Mutating a minibinder against a bacterial CheW-like domain-containing protein

Our target was a bacterial CheW-like domain-containing protein: MPRAVICLHGGNRYAIPLSAVRRVTEMSYVSRVPRAPPSLLGIMNTQGRVACLVDLGPLVGLKARPARPEGKVVMLQRARGEVGIYVSEVAGIADLPAEARDLPERQGAAHAQVDSAEGPVKLIDPEQLQRAIDNLVEA

The starting binder, our first template, was this: MSEEERKEEFKEEFKELIEFLEKNGSEPFIVLNPDGELELNLVDKKTGETYSEDNLWKEVLKILKLANR

Predicted complex (target, then binder):
Amino acid sequence: MPRAVICLHGGNRYAIPLSAVRRVTEMSYVSRVPRAPPSLLGIMNTQGRVACLVDLGPLVGLKARPARPEGKVVMLQRARGEVGIYVSEVAGIADLPAEARDLPERQGAAHAQVDSAEGPVKLIDPEQLQRAIDNLVEA
Amino acid sequence: MSEEERKEEFKEEFKELIEFLEKNGSEPFIVLNPDGELELNLVDKKTGETYSEDNLWKEVLKILKLANR
């Protein structure tokens, strides 16, 4: 059974596979980068390391929204670079059901859905998430 | 507000980004564009190449090693 970090963002629940997550951390001060794409919130210094902070919203077909200090940062496993995904809230870690149904329309990196006691949870494809992040430079 | 006050507010807004760029081999500088708006530009100290505000964010991503570099 795959385990995932359950995130709340834009009124939806998202599951990011735990294998794609290095850690969850608090927001720190974020410096905006001029003219950057809407998903790039800026750079964030975490304990002497600088990370790129990316809003989950545009990566899953939602509008970008200003980050709130109460939000959380999901640091991704990456071979190169430091990237954090901004989400409104982290609900915890959960086991995903083996059976999921495809979304009728792909929503960026969100490709499938499972039911839960708290409502539907949209599954994030980690390869699509990482590709969307890499493609920020290609634009 | 005076031009000098506008520049100081601009520097404060982008202070962390400016310091990051300086520490990583670049020379950021502020220009006043023809529309009267302040913009952040960048010179790569190693190559002498200049980047306008439109392209600066790509250089930030390269320094952070997000691009395939």

Every structure and outcome here came from computed predictions, with nothing measured.

We began with Glu16Leu+Trp57Pro+Arg69Asn. Provided these mutations were present, the binder's predicted hold on the target loosened greatly. In the template, Glu16 on the first helix lay against target Tyr29, and Arg69 at the tail grazed target Arg80. Trp57, on the second helix, covered the target's Arg35, Ala36, Pro37 and Leu136 and hydrogen-bonded to the Arg35 backbone. The mutant could not be placed reliably, so we had no new contacts to read.

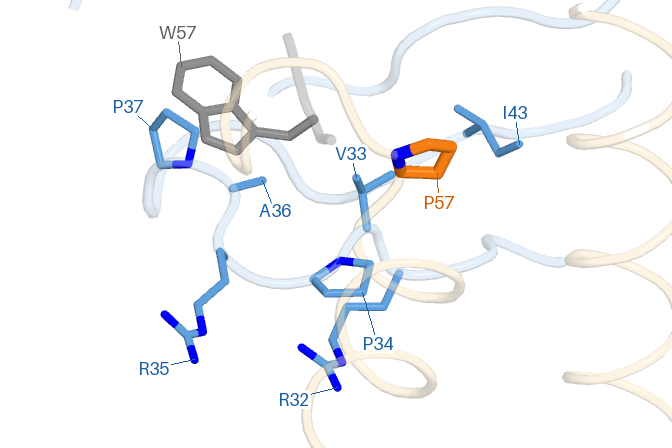
Trp57Pro is overlaid on the template's pose near target Arg35, Ala36 and Pro37, with the old side chain gray, the new one orange and target residues blue. These views use one predicted model apiece and draw its polar contacts as dashes; the discussion ignores those that don't recur across predictions.

The second design was Trp57Pro alone. Relative to the template, it seemed to strongly disfavor complex formation in the model, and again no dependable pose emerged. Proline has neither tryptophan's broad ring nor its hydrogen-bond donor, and this template probably relied on them.

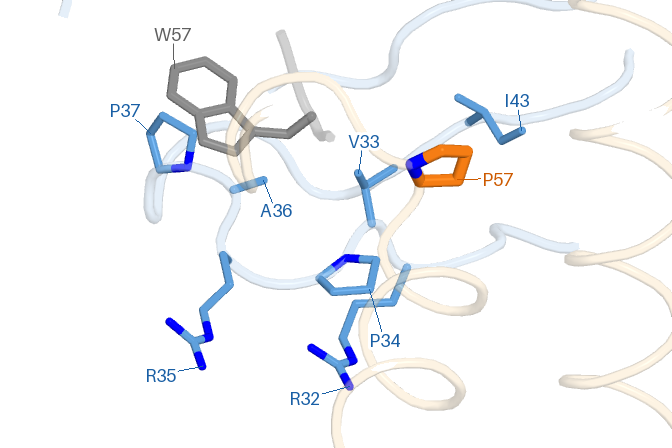
Trp57Pro is overlaid on the template's pose beside target residues Arg32 through Pro37.

Next came Leu66Ile, which raised the computed affinity. In the binder's tail loop, leucine had touched target Cys52 and Val83. Isoleucine kept both and also reached target Ile133, suggesting that branching nearer the backbone suited this hydrophobic patch. Binder Asn68 gained a backbone-to-backbone hydrogen bond with target Asp134, although binder Ala67 left target Val137. This design became the template.

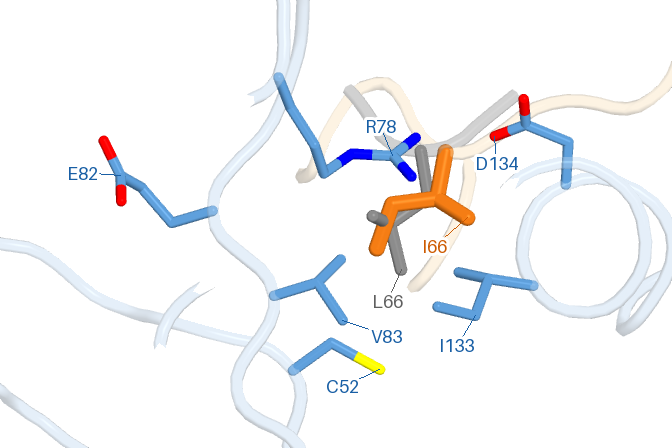
Leu66Ile is shown with target Cys52, Val83, Ile133 and Asp134.

When this template was given Trp57Pro, it was predicted to bind far worse. The tryptophan's contacts by now included target Leu40 and Val137, while the proline version had no trustworthy placement. Ile66 apparently could not make up for the missing ring.

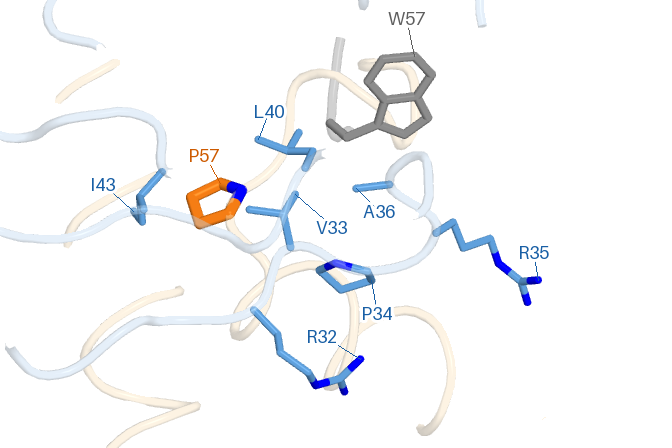
Trp57Pro is laid onto the template's pose near target Arg35, Ala36 and Leu40.

With Trp57Pro+Ala67Ile in place, the modelled grip slackened sharply. Binder Ala67 had only brushed target Asp134, and without a credible complex we could not tell what isoleucine did there. Losing Trp57 was probably explanation enough.

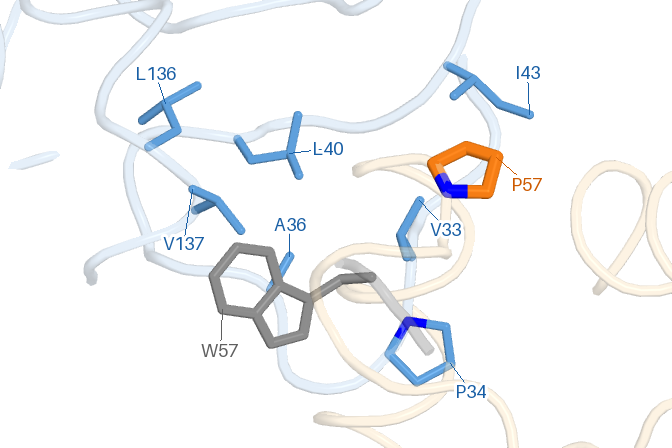
Trp57Pro is superimposed on the template's pose among target Val33, Leu40, Leu136 and Val137.

Compared with the template, Phe14Gln+Glu53Asp+Asp54Gln appeared to make the predicted complex much less favorable. Binder Phe14 had rested on target Arg32 and Pro34, while binder Glu53 and Asp54 both formed salt bridges with target Arg35. The mutations removed an aromatic ring, shortened one acid and neutralized the other. Any of these could have mattered, and there was no reliable pose to help separate them.

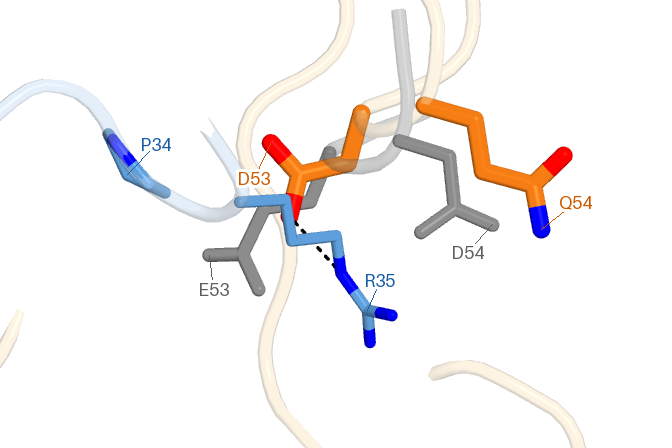
Glu53Asp+Asp54Gln is shown beside target Pro34 and Arg35.

In silico, Trp57Val+Leu64Ile+Ala67Pro lowered affinity by a wide margin. Valine kept only target Ala36 and Pro37 from the tryptophan's footprint. Ile64 met target Cys52 and Val50 just as leucine had, and Pro67 leaned on target Arg80, but binder Asn68 lost its hydrogen bonds to target Asp134 and Glu138. Both the smaller side chain at 57 and a stiffened tail may have contributed.

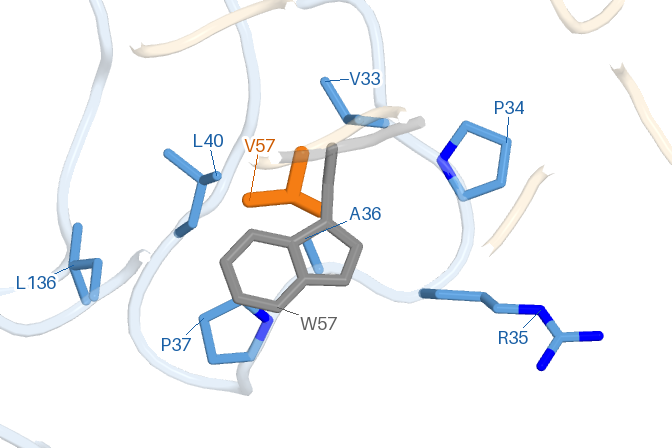
Trp57Val is shown with target Arg35, Ala36, Pro37 and Leu136.

Given Leu17Met+Arg69Tyr, the binder was expected to bind much more weakly. Methionine retained leucine's contact with target Val33 and added Ile43, while tyrosine skimmed target Val137 where arginine had lacked a steady partner. Binder Trp57 stopped leaning on target Arg35, and binder Asn68 lost its bond to target Glu138. These modest changes did not readily explain so large a drop.

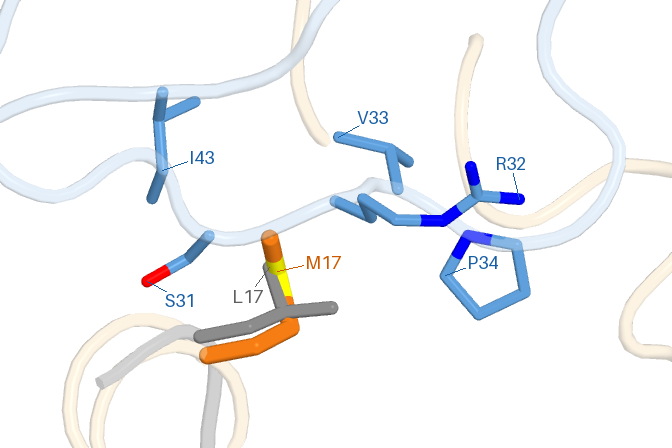
Leu17Met is shown near target Val33 and Ile43.

Once Ile66Leu+Asn68Ser was present, the predicted hold loosened. Returning to leucine gave up target Ile133. Serine found a hydrogen bond to target Arg80, but forfeited asparagine's bonds to target Asp134 and Glu138 and its contact with Asn135. This agreed with the earlier preference for isoleucine, though serine's own share remained unknown.

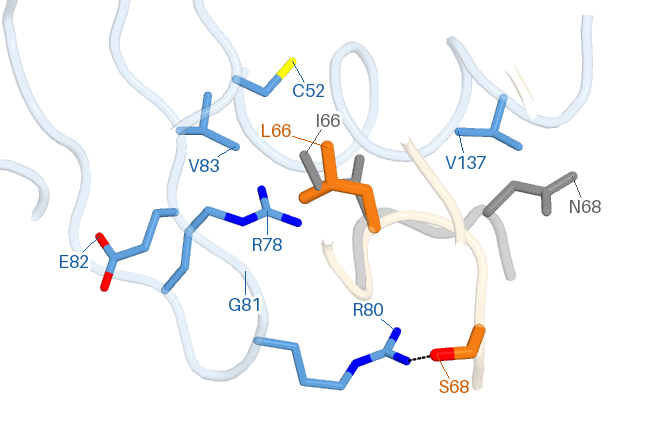
Ile66Leu+Asn68Ser is shown with target Cys52, Arg80 and Val83.

Against the template, Phe20Leu seemed to disfavor the modelled complex. On the binder's first helix, phenylalanine had spanned target Ile43 and Val50, whereas leucine scarcely reached Ile43. Binder Glu16 also slipped off target Tyr29. Being hydrophobic was apparently not enough here, and the ring's reach probably counted.

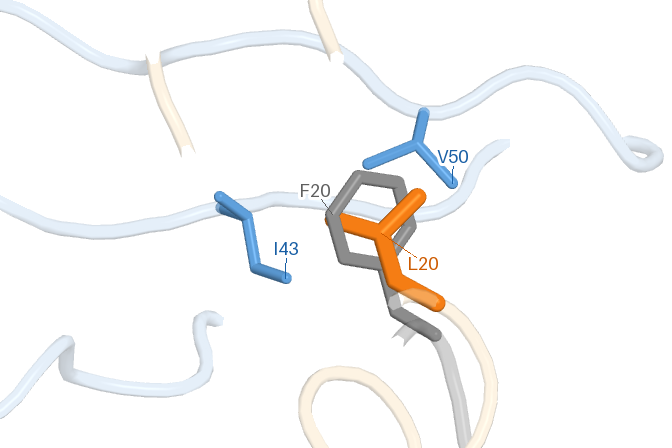
Phe20Leu is shown facing target Ile43 and Val50.

By computation, Leu17Val+Glu53Tyr+Lys65Arg cut affinity steeply. Val17 kept target Val33 and added Ser31 and Ile43. Tyr53 still lay against target Arg35, but without glutamate's salt bridge or its contact with target Pro34. Arg65 only grazed target Arg80, where lysine had rested. The lost charge pair was a plausible cause, though no design isolated it.

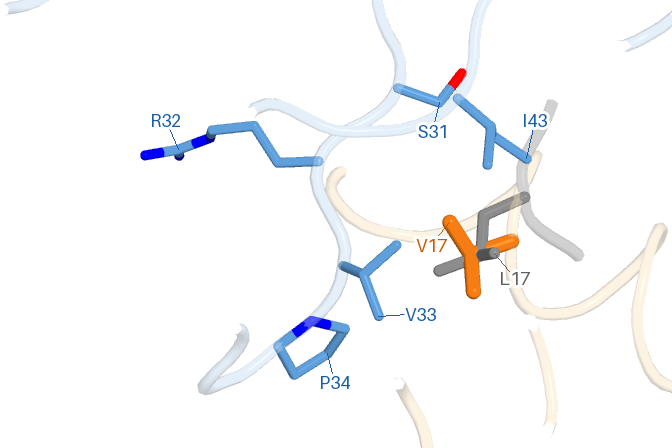
Leu17Val is shown with target Ser31, Val33 and Ile43.

When the binder received Trp57Leu, it was predicted to bind far worse. Leucine held none of the tryptophan's contacts steadily, and the whole binder shifted. Binder Glu39 lost its salt bridge to target Arg35, and binder Leu61 came away from target Leu40 and Leu136. In this template, the tryptophan seemed to help seat other parts of the interface too.

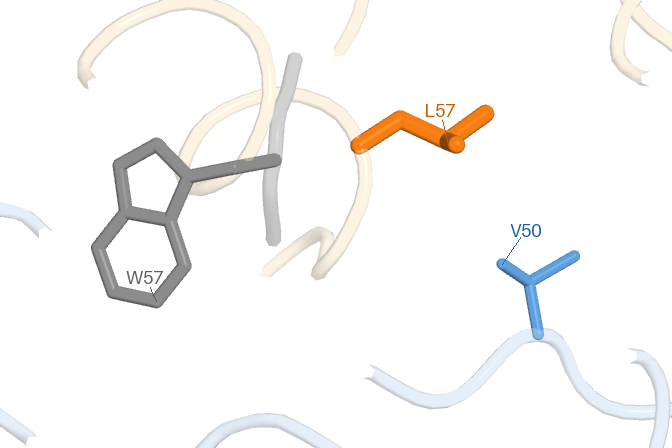
Trp57Leu is shown with target Val50, with the old binder laid onto the new pose.

Provided Phe14Tyr+Glu16Phe was present, the predicted hold tightened. Tyr14 stayed on target Pro34, though in this model it missed Arg32. Where Glu16 had touched only target Tyr29, phenylalanine spread across target Ser31, Ile43, Met44, Asn45 and Val50. A ring covering that partly hydrophobic surface was the likelier source of the gain, but neither mutation was tested alone. Both were carried into the new template.

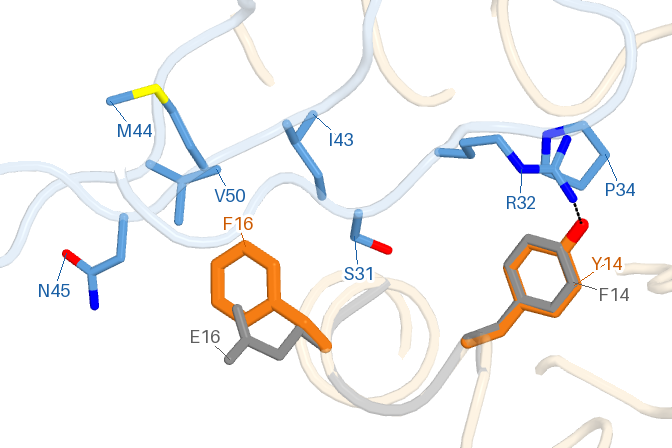
Phe14Tyr+Glu16Phe is shown with target Ser31, Pro34, Ile43, Met44, Asn45 and Val50.

Relative to that template, Trp57Pro+Glu59Leu+Lys65Gly seemed to favor complex formation in the prediction. Proline sat against target Val33, Arg35 and Ala36, giving up the tryptophan's hydrogen bond and its reach to target Pro37, Leu136 and Val137. Next door, binder Leu56 settled onto target Pro34. Position 59 had no steady target contact before or after, and Gly65 only brushed target Arg80 and Gly81, where lysine had leaned on Arg80.

Why was proline tolerated this time? Perhaps Phe16 now anchored the binder well enough to spare the tryptophan, or the accompanying mutations let the second helix and tail adjust. The contacts did not settle it. All three mutations joined the template.

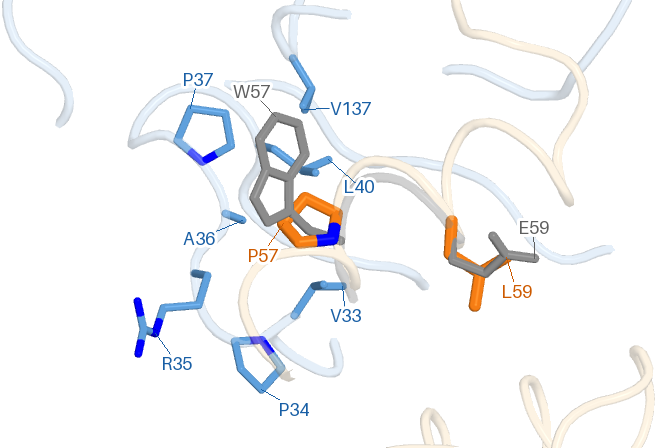
Trp57Pro+Glu59Leu is shown near target Val33, Pro34, Arg35 and Ala36.

In silico, Phe20Leu+Leu64Val reduced affinity. Leu20 kept target Val50 but lost Ile43, and Val64, on the second helix, kept target Cys52 but lost Val50. Binder Ile66 regained target Ile133, a contact dropped in the previous design. Even so, two smaller side chains probably left this hydrophobic strand surface less well covered.

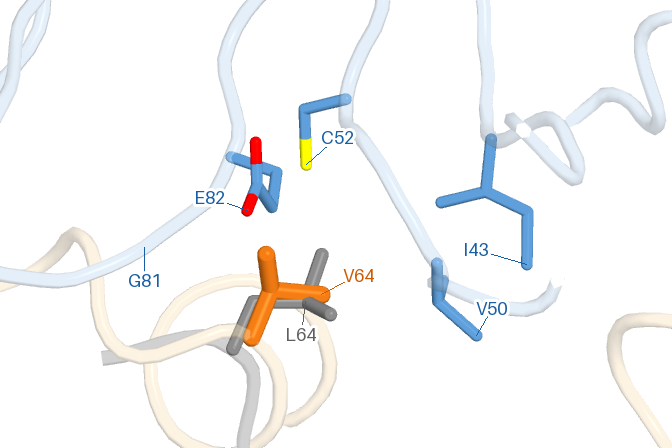
Leu64Val is shown with target Ile43, Val50 and Cys52.

Given Leu61Met, the binder was predicted to bind about as before. From the second helix, methionine touched target Leu40, Cys52 and Val137 as leucine had, but missed Leu136, while binder Pro57 picked up target Val137. It looked like an even trade of hydrophobic contacts, and the template kept its leucine.

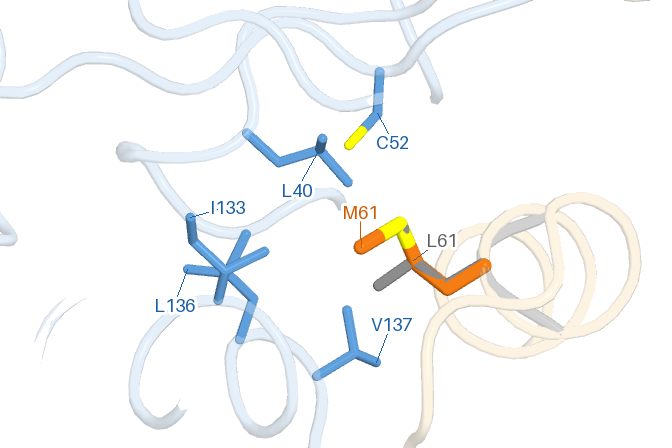
Leu61Met is shown among target Leu40, Cys52, Leu136 and Val137.

The best design overall, predicted to bind far better than the start, was Phe14Tyr+Glu16Phe+Trp57Pro+Glu59Leu+Lys65Gly+Leu66Ile: MSEEERKEEFKEEYKFLIEFLEKNGSEPFIVLNPDGELELNLVDKKTGETYSEDNLPKLVLKILGIANR

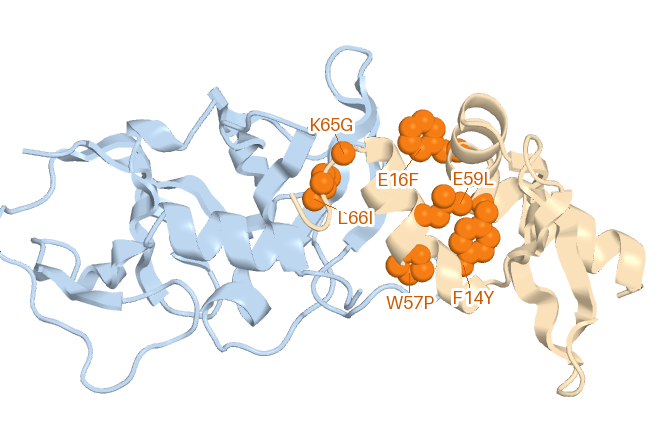
The whole final complex is shown with the target pale blue, the binder pale orange and the side chains that differ from the start as orange spheres.

So what did this target want? The predictions favored hydrophobic cover over the target's strand residues Ile43, Val50, Cys52 and Val83, supplied by binder aromatic rings at 16 and 20, leucine at 64 and isoleucine at 66. Binder position 61 accepted leucine or methionine against target Leu40 and Val137. Along the target loop from Arg32 to Ala36, the favored binder placed an aromatic ring at 14, leucines at 17 and 56, and acids opposite the arginines: binder Glu13 for target Arg32, and binder Glu39, Glu53 and Asp54 for target Arg35. Its tail held target Asp134 through the backbone of Asn68.

The predictions argued against shrinking binder Phe20 and, less certainly because those mutations came in groups, against disturbing the acids at 53 and 54 or replacing Leu17, Leu64 or Asn68. Binder position 57 depended on its setting. Tryptophan beat every replacement tried in the earlier templates, and proline was favored only in the company of Tyr14, Phe16, Leu59 and Gly65.